Biochemist: How does a small protein grip a site where greasy patches lie among charged side chains and strand backbone needs hydrogen-bond partners? The target is a POTRA domain-containing protein from Gammaproteobacteria.

The target sequence is: MKRFLLPAALSALMIAQVHAESFTVSDIRVNGLQRVSAGSVFAALPLNVGDQIDDRRLVEATRSLFKTGFFQDIHLGRDGNVLVIDVVERPSISSIEIEGNKAISTEDLMKGLKQSGLAEGEIFQRATLEGVRNELQRQYVAQGRYSANIETQVTPQPRNRVALKITVNEGTVAAIAHVNVVGNTVFSDEDLTGLFELKEKE

The starting 75-residue minibinder is: MKSLYISSSEVEDIDLENLDYEEFEISDDVIARIYEYDDELIVVPYLDGEKVSFSDLFDDEVEAIFDAVLEVLEQ

Co-folded model of the target and the binder:
Amino acid sequence: MKRFLLPAALSALMIAQVHAESFTVSDIRVNGLQRVSAGSVFAALPLNVGDQIDDRRLVEATRSLFKTGFFQDIHLGRDGNVLVIDVVERPSISSIEIEGNKAISTEDLMKGLKQSGLAEGEIFQRATLEGVRNELQRQYVAQGRYSANIETQVTPQPRNRVALKITVNEGTVAAIAHVNVVGNTVFSDEDLTGLFELKEKE
Amino acid sequence: MKSLYISSSEVEDIDLENLDYEEFEISDDVIARIYEYDDELIVVPYLDGEKVSFSDLFDDEVEAIFDAVLEVLEQ
């Protein structure tokens, strides 16, 4: 008896969802832009004036805006039939300071950072910084510096910016019973060079 | 129609501790809490138990959070 009643309850819930609210977009208003153009926002939006949209479409629009990498906060709502998009832009990088790097030159490190997307004037993304930190760690370890540690510090600055500080603690070259690592090490210079443009060529 | 508000940095004015929420495991280190407040969904990610913004997450984690938001809306 209880099993028979469950299918009927599911049918009632599906009917209720068919009556979910939607509206026809009469206009789109964007607030909070400083460096990003309105054209960039509209190019990323998967909807247009005249569309009938519901909550699912709003979630997809929000997802599309986040995928641009321009925004740290997004609020989509409505004012009557006007879609209102309020954004907060991600901060830009004001400066990058690197210290403690003796085995790899500052010039080579900065070049690798720039190619990974960390450069003054670029949009800051913490995930990019963590990826760079992990790659630098791997690079020092591959050179026998198994106690190497890369610390990062992000400091807020005026005008929606951040200052980055990368502190390298290189440690010492460990005495290893085997110099040979996994066979890929012989071919690995090209794999690492592309990420940081760090040339190991003699 | 619910407004969608996504950011931990912008929820200081709302007492989240007294709101009902659904919690989703996104990855080994990331969970998302989805609160309903009035006509809004408020999505708050946590990394290692600490409130973070979406800019602190990997792209696949952000995508999984949006999948969870869609699941909540289908209720």
């Amino acid at each position: 008896m209880k099993r028979f009643l469950l299918p009927a309850a599911l049918s009632a819930l599906m009917i209720a969802q068919v009556h979910a609210e939607s509206f026809t977009v009469s206009d789109i208003r964007v607030n909070g832009l400083q460096r990003v153009s309105a054209g960039s926002v509209f190019a990323a939006l998967p909807l247009n004036v005249g569309d009938q949209i519901d909550d699912r479409r709003l979630v997809e629009a929000t997802r599309s805006l986040f995928k641009t990498g321009f925004f740290q906060d997004i609020h989509l709502g409505r004012d009557g039939n006007v879609l209102v998009i309020d954004v907060v832009e991600r901060p830009s990088i004001s400066s990058i300071e690197i210290e403690g790097n003796k085995a790899i030159s500052t010039e080579d490190l900065m070049k690798g950072l720039k190619q990974s997307g960390l450069a003054e004037g670029e949009i800051f993304q913490r995930a990019t910084l963590e990826g760079v930190r992990n790659e630098l760690q791997r690079q020092y370890v591959a050179q026998g510096r198994y106690s190497a540690n890369i610390e990062t510090q992000v400091t807020p600055q005026p005008r929606n910016r951040v200052a980055l500080k990368i502190t390298v603690n290189e440690g010492t070259v460990a005495a290893i019973a085997h110099v040979n690592v996994v066979g890929n090490t012989v071919f690995s210079d090209e794999d690492l060079t592309g990420l940081f443009e760090l040339k190991e060529k003699e | 129609m619910k407004s969608l508000y996504i950011s931990s940095s912008e929820v200081e004015d709302i007492d989240l501790e007294n709101l009902d929420y659904e919690e989703f495991e996104i990855s080994d280190d990331v969970i998302a809490r989805i609160y309903e407040y009035d006509d809004e969904l408020i999505v708050v990610p946590y990394l290692d138990g600490e409130k973070v913004s979406f800019s602190d997450l990997f792209d696949d984690e952000v995508e999984a959070i949006f999948d969870a938001v869609l699941e909540v809306l289908e209720q």

Structural biologist: The structures and binding effects here are all predictions, so experiments might show otherwise. Each candidate alters the working design, the best binder so far, and replaces it only if predicted binding is improved.

Biochemist: What about Glu10Ala with Leu57Gly? These loop residues graze target Val88 and Ala127, respectively.

Structural biologist: Predicted binding is essentially unchanged. Ala10 brushes target Asp73 and Gly57 has no lasting contact, so neither original side chain seems important.

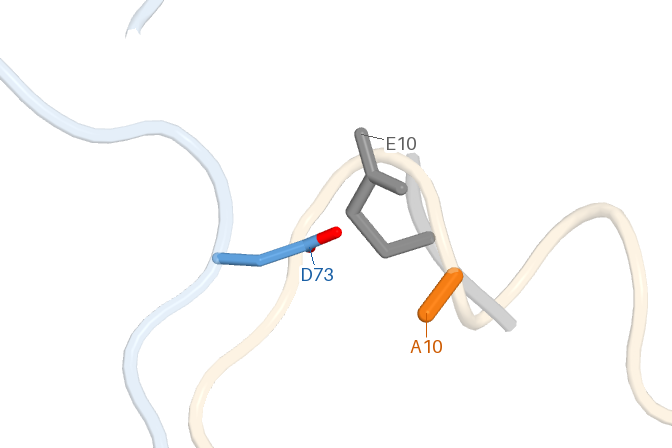
Glu10Ala near target Asp73, with the old side chain gray, the new one orange and target residues blue. The close-ups each come from a single predicted structure, whose polar contacts are dashed; the text goes by what most predictions agree on, which may be fewer bonds.

Biochemist: And Phe66Tyr? This binder helix residue rests against target Val59, Thr62, Arg63 and the target's own Phe66.

Structural biologist: It is predicted to be harmful. No reliable pose emerges, so I can only suggest that burying a hydroxyl there is costly.

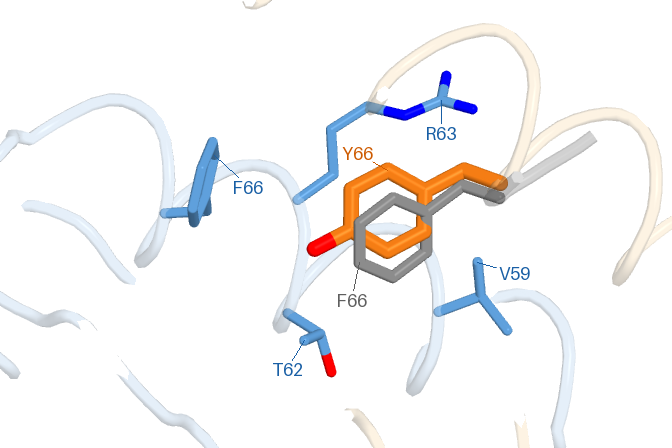
Binder Phe66Tyr with target Val59, Thr62, Arg63 and Phe66.

Biochemist: What does Glu10Ala do alone, at the fringe of target Val88?

Structural biologist: It is predicted to be harmless. Ala10 again skims target Asp73, and binder Asp56 stops packing against target Arg126. The glutamate looks dispensable.

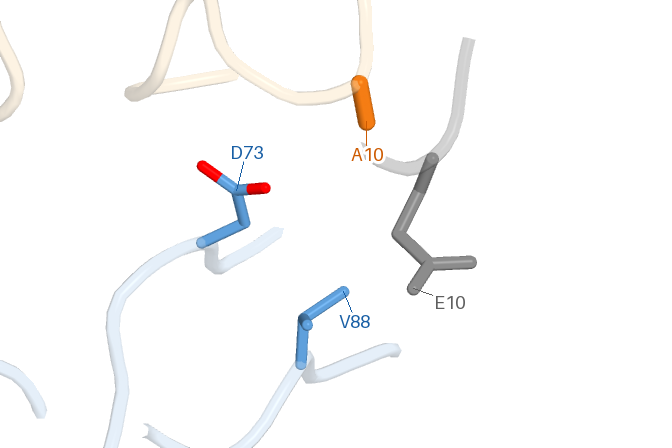
Glu10Ala with target Asp73 and Val88.

Biochemist: Take Ser3Glu with Phe66Leu. Strand residue Ser3 grazes target His75, Leu76 and Gly77, while the ring covers the target helix.

Structural biologist: Predicted binding stays about level. Glu3 brushes target Leu76 and Arg78, and Leu66 keeps only target Arg63. Binder Val62 now meets target Phe66, perhaps offsetting the lost ring.

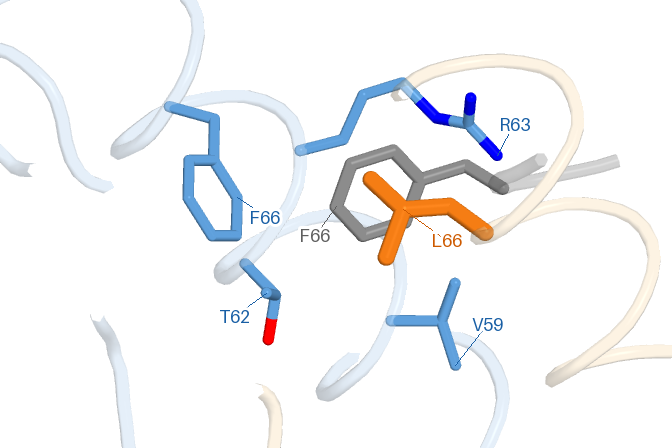
Binder Phe66Leu with target Val59, Thr62, Arg63 and Phe66.

Biochemist: And Ser55Met? That loop serine hardly reaches target Arg90, Arg126 and Ala127.

Structural biologist: Predicted binding is improved, and Met55 joins the working design. It lies against target Gln72, Arg90 and Phe124, probably burying surface that serine is too short to cover.

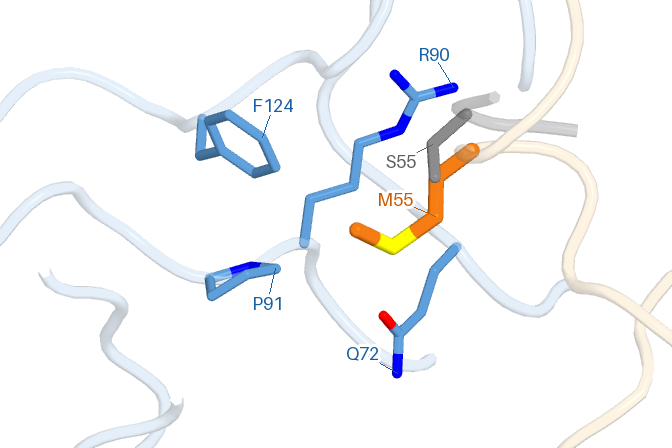
Ser55Met with target Gln72, Arg90, Pro91 and Phe124.

Biochemist: In that loop, Phe54 contacts target Phe66, and Asp56 forms a salt bridge with target Arg126. What of Phe54Tyr with Asp56Gln?

Structural biologist: The pair reduces predicted binding. Tyr54 keeps its contact, while Gln56 trades the bridge for a backbone hydrogen bond. The lost charge pairing may matter, but neither change is isolated.

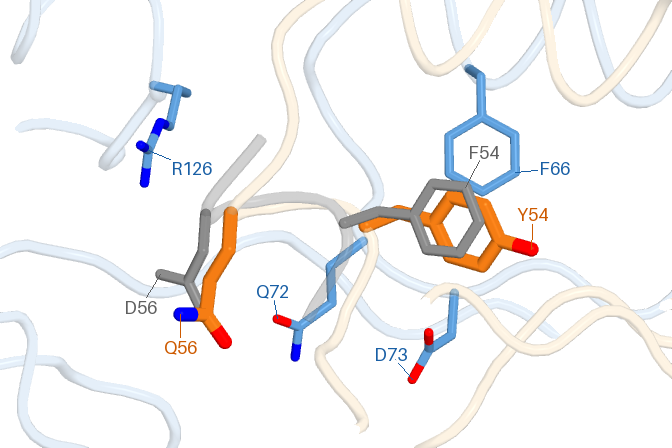
Phe54Tyr and Asp56Gln with target Phe66, Gln72, Asp73 and Arg126.

Biochemist: How about Leu73Lys, where the binder helix leans on target Asp55?

Structural biologist: Predicted binding is reduced. Lys73 gains a salt bridge to that aspartate, but hydrogen bonds from binder Lys2 to target Asp55 and binder Ser9 to target Asp73 disappear. The new ion pair may not repay those losses.

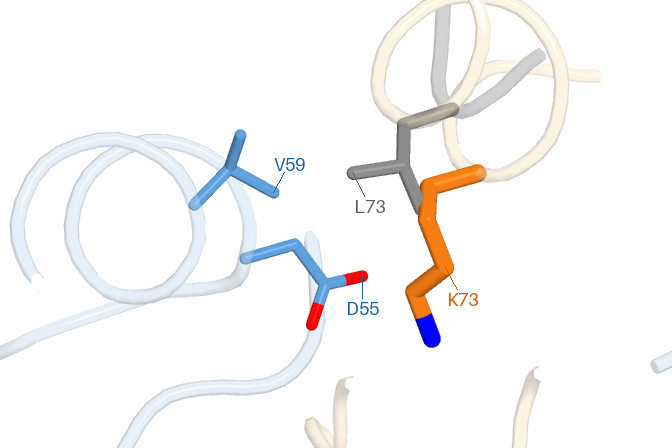
Leu73Lys with target Asp55 and Val59.

Biochemist: And Glu10Asn with Phe58Met? Glu10 now sits near the negative charge of target Asp73, and loop residue Phe58 has no stable partner.

Structural biologist: Together they are predicted to be helpful, and both carry forward. Asn10 grazes target Asp73, and Met58 settles on target Ala127. Less repulsion or added packing could explain it.

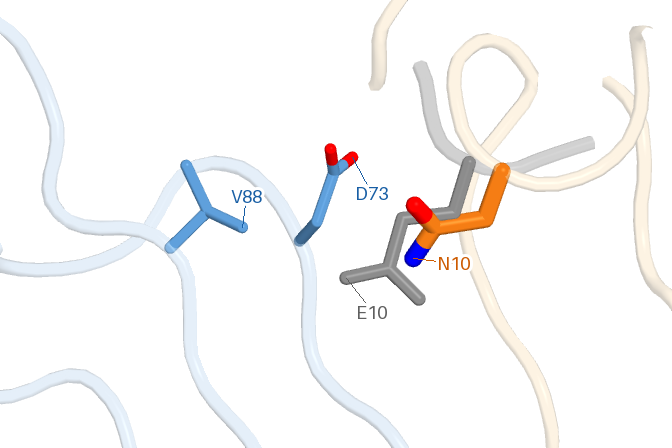
Glu10Asn with target Asp73 and Val88.

Biochemist: Consider Met55Glu with Asp67Gln. Met55 touches target Gln72, Pro91 and Phe124; helix residue Asp67 pairs with target Arg63.

Structural biologist: Predicted binding is greatly reduced, and the binder shifts. Glu55 forms a salt bridge with target Arg90, while Gln67 scarcely reaches target Arg63. The new bridge apparently cannot replace both nonpolar packing and the old bridge.

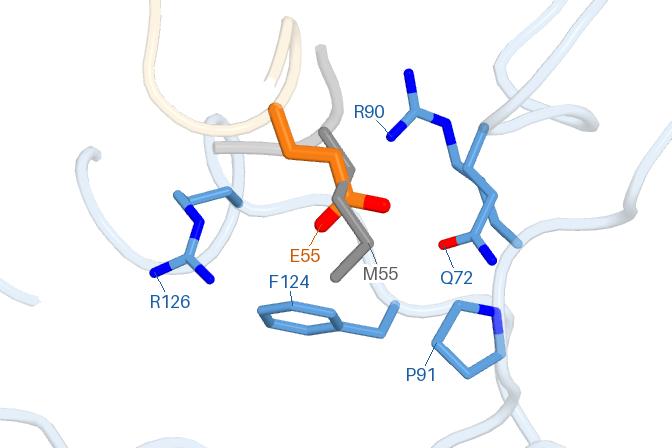
Met55Glu with target Gln72, Arg90, Pro91, Phe124 and Arg126.

Biochemist: What about Tyr5Phe with Met58Gly? Strand residue Tyr5 lies on target His75, and Met58 on target Ala127.

Structural biologist: This candidate is predicted to be harmless. Phe5 contacts target Val59 and Thr62 instead, and Gly58 loses touch. Either Met58 contributes little or the ring's new packing compensates.

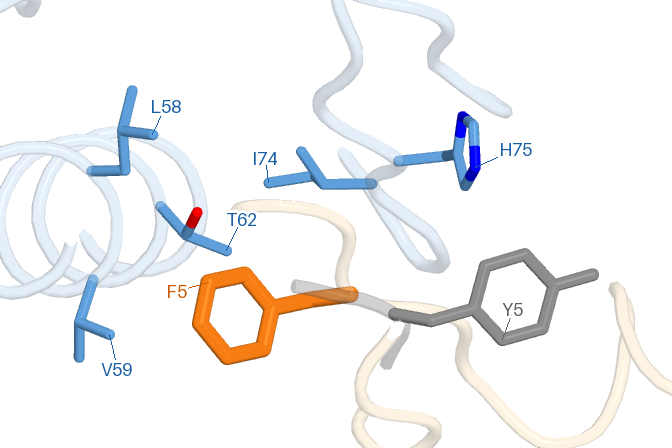
Tyr5Phe with target Leu58, Val59, Thr62, Ile74 and His75.

Biochemist: And Lys2His? This loop lysine now only brushes target Asp55 and Leu58.

Structural biologist: Predicted binding is about the same. His2 packs against target Asp55 and hydrogen-bonds to it through backbone and side chain. These added contacts don't explain the flat result.

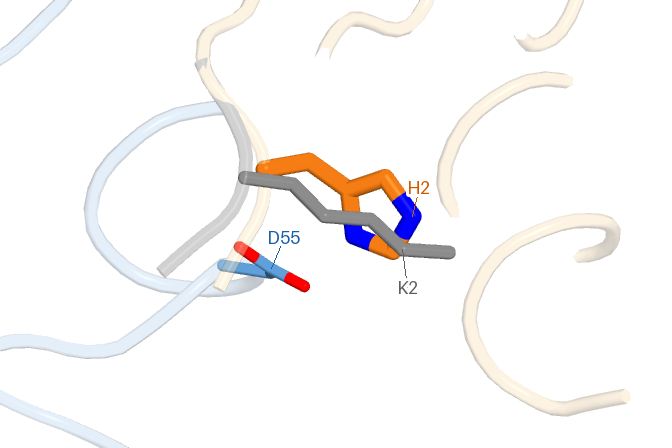
Lys2His with target Asp55.

Biochemist: What happens with Val69Thr, on the helix against target Val59?

Structural biologist: It leaves predicted binding effectively unchanged. Thr69 keeps the contact, probably because threonine has valine's branched shape.

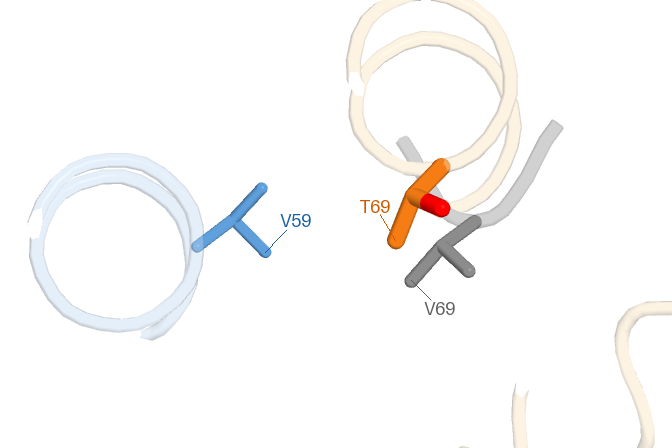
Val69Thr with target Val59.

Biochemist: And Lys2Tyr with Ile34Val? Lys2 skims target Asp55 and Leu58, while strand residue Ile34 has no persistent target contact.

Structural biologist: Predicted binding is improved, so both are kept. Tyr2 rests on target Asp55 and makes a backbone hydrogen bond to it; Val34 stays out of contact. His2 makes similar contacts without benefit, so the larger ring or an indirect effect of Val34 may be responsible.

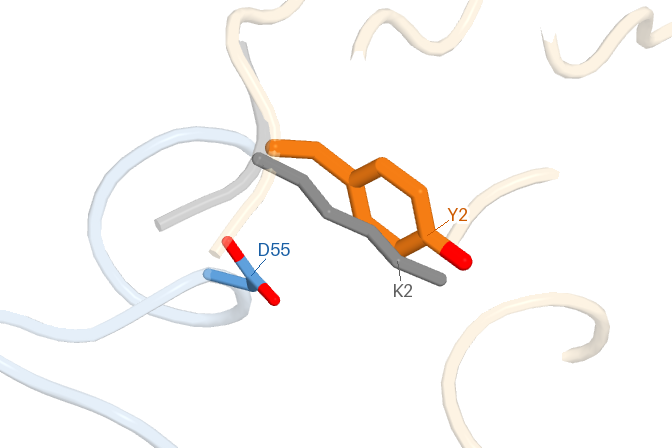
Lys2Tyr with target Asp55.

Biochemist: How does Tyr5Arg fare, replacing the ring on target His75?

Structural biologist: It is predicted to be harmless. Arg5 still lies against that histidine, which gains a hydrogen bond to binder Glu40. An aromatic ring seems optional here.

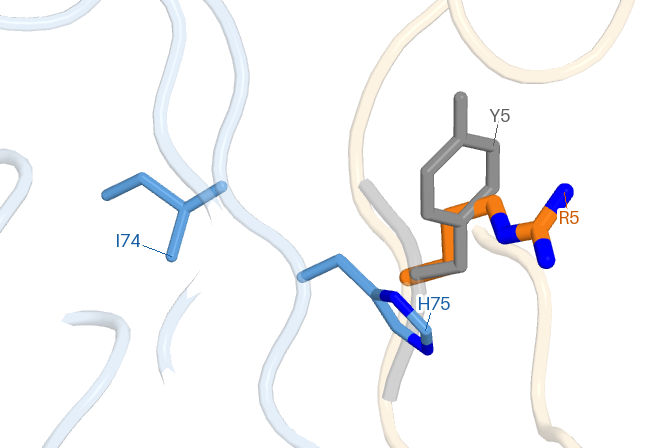
Tyr5Arg with target Ile74 and His75.

Biochemist: Take Tyr2Gly with Met55His. Tyr2 holds target Asp55, and Met55 contacts target Gln72, Arg90 and Pro91.

Structural biologist: Predicted binding is sharply reduced. Gly2 loses target Asp55, His55 loses target Pro91, and binder Met1 leaves target Phe23 and Asp54. A floppier terminus and a more polar residue 55 could both contribute.

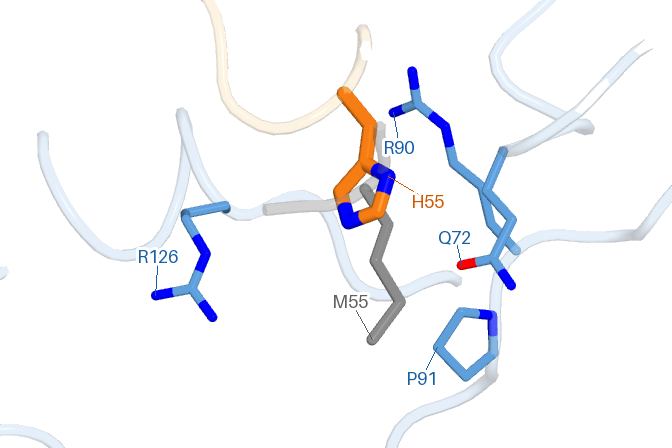
Met55His with target Gln72, Arg90, Pro91 and Arg126.

Biochemist: What of Tyr2Asp, Ile6Met and Asp56Asn? Tyr2 engages target Asp55, and Asp56 target Arg126. Strand residue Ile6 touches target Thr62 and Phe66 and pairs backbones with target Ile74.

Structural biologist: Predicted binding is roughly unchanged, though the pose moves. Asp2 pairs backbones with target Arg78, Met6 keeps isoleucine's contacts, and Asn56 loses the salt bridge. Gains may balance losses, so that bridge seems not to be essential.

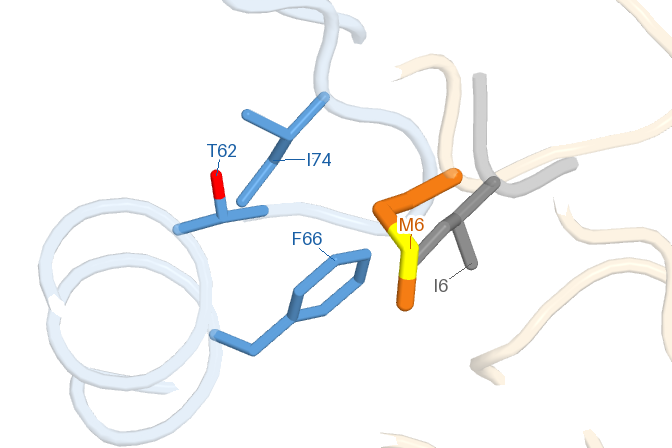
Ile6Met with target Thr62, Phe66 and Ile74.

Biochemist: And Ile6Met, Ser7Ala and Phe54Tyr? Ile6 has those same partners, loop residue Ser7 hydrogen-bonds to target Asp73, and Phe54 meets target Phe66.

Structural biologist: The trio is predicted to be helpful and is kept. Met6 retains its backbone pairing but leaves target Thr62; it and Tyr54 both touch target Phe66. Ala7 nearly releases target Asp73, which gains hydrogen bonds from binder Ser8 and Ser9. That rearrangement may help, though no single change can take the credit.

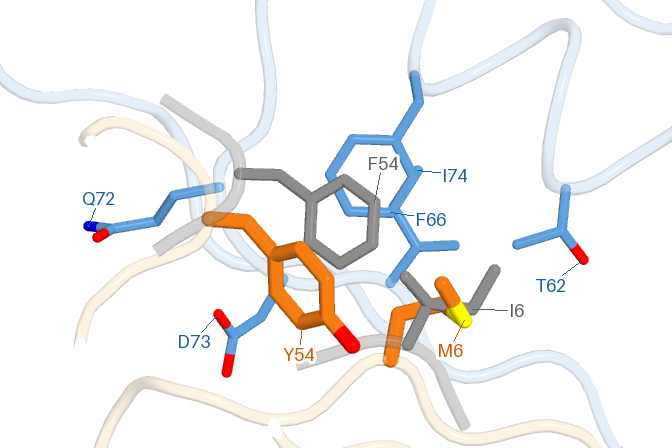
Ile6Met and Phe54Tyr with target Thr62, Phe66, Gln72, Asp73 and Ile74.

Biochemist: Which design is best overall?

Structural biologist: That one, combining Lys2Tyr, Ile6Met, Ser7Ala, Glu10Asn, Ile34Val, Phe54Tyr, Ser55Met and Phe58Met. Predicted binding is greatly improved over the start, with a confidently modelled interface.

Its sequence is: MYSLYMASSNVEDIDLENLDYEEFEISDDVIARVYEYDDELIVVPYLDGEKVSYMDLMDDEVEAIFDAVLEVLEQ

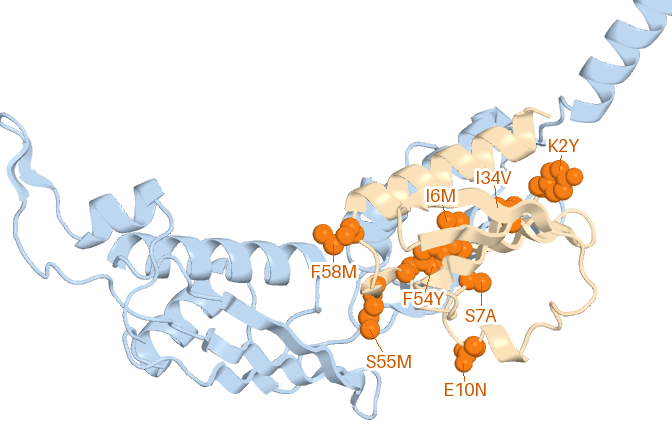
The whole complex, with target pale blue, binder pale orange and side chains that differ from the start as orange spheres.

Biochemist: So what does this target want from a binder?

Structural biologist: The predictions favor a strand whose nonpolar residues 4 and 6 pair backbones with target Leu76 and Ile74, with rings at binder positions 54 and 66 covering target Phe66. The clearest single gain is a long, nonpolar methionine at binder position 55, near target Pro91.

Around that core, they favor binder Met1 and Tyr2 beside target Asp55, and neutral hydrogen-bond donors near target Asp73. Acids at binder positions 63 and 67 face target Arg63, and another at 56 faces target Arg126. Binder positions 5 and 69 tolerate some variation.

They disfavor tyrosine at binder position 66, lysine at 73 and, judging only from paired changes, glutamate or histidine at 55 and glycine at 2. Neither candidate that swaps a nonpolar side chain for a salt-bridging one is predicted to benefit.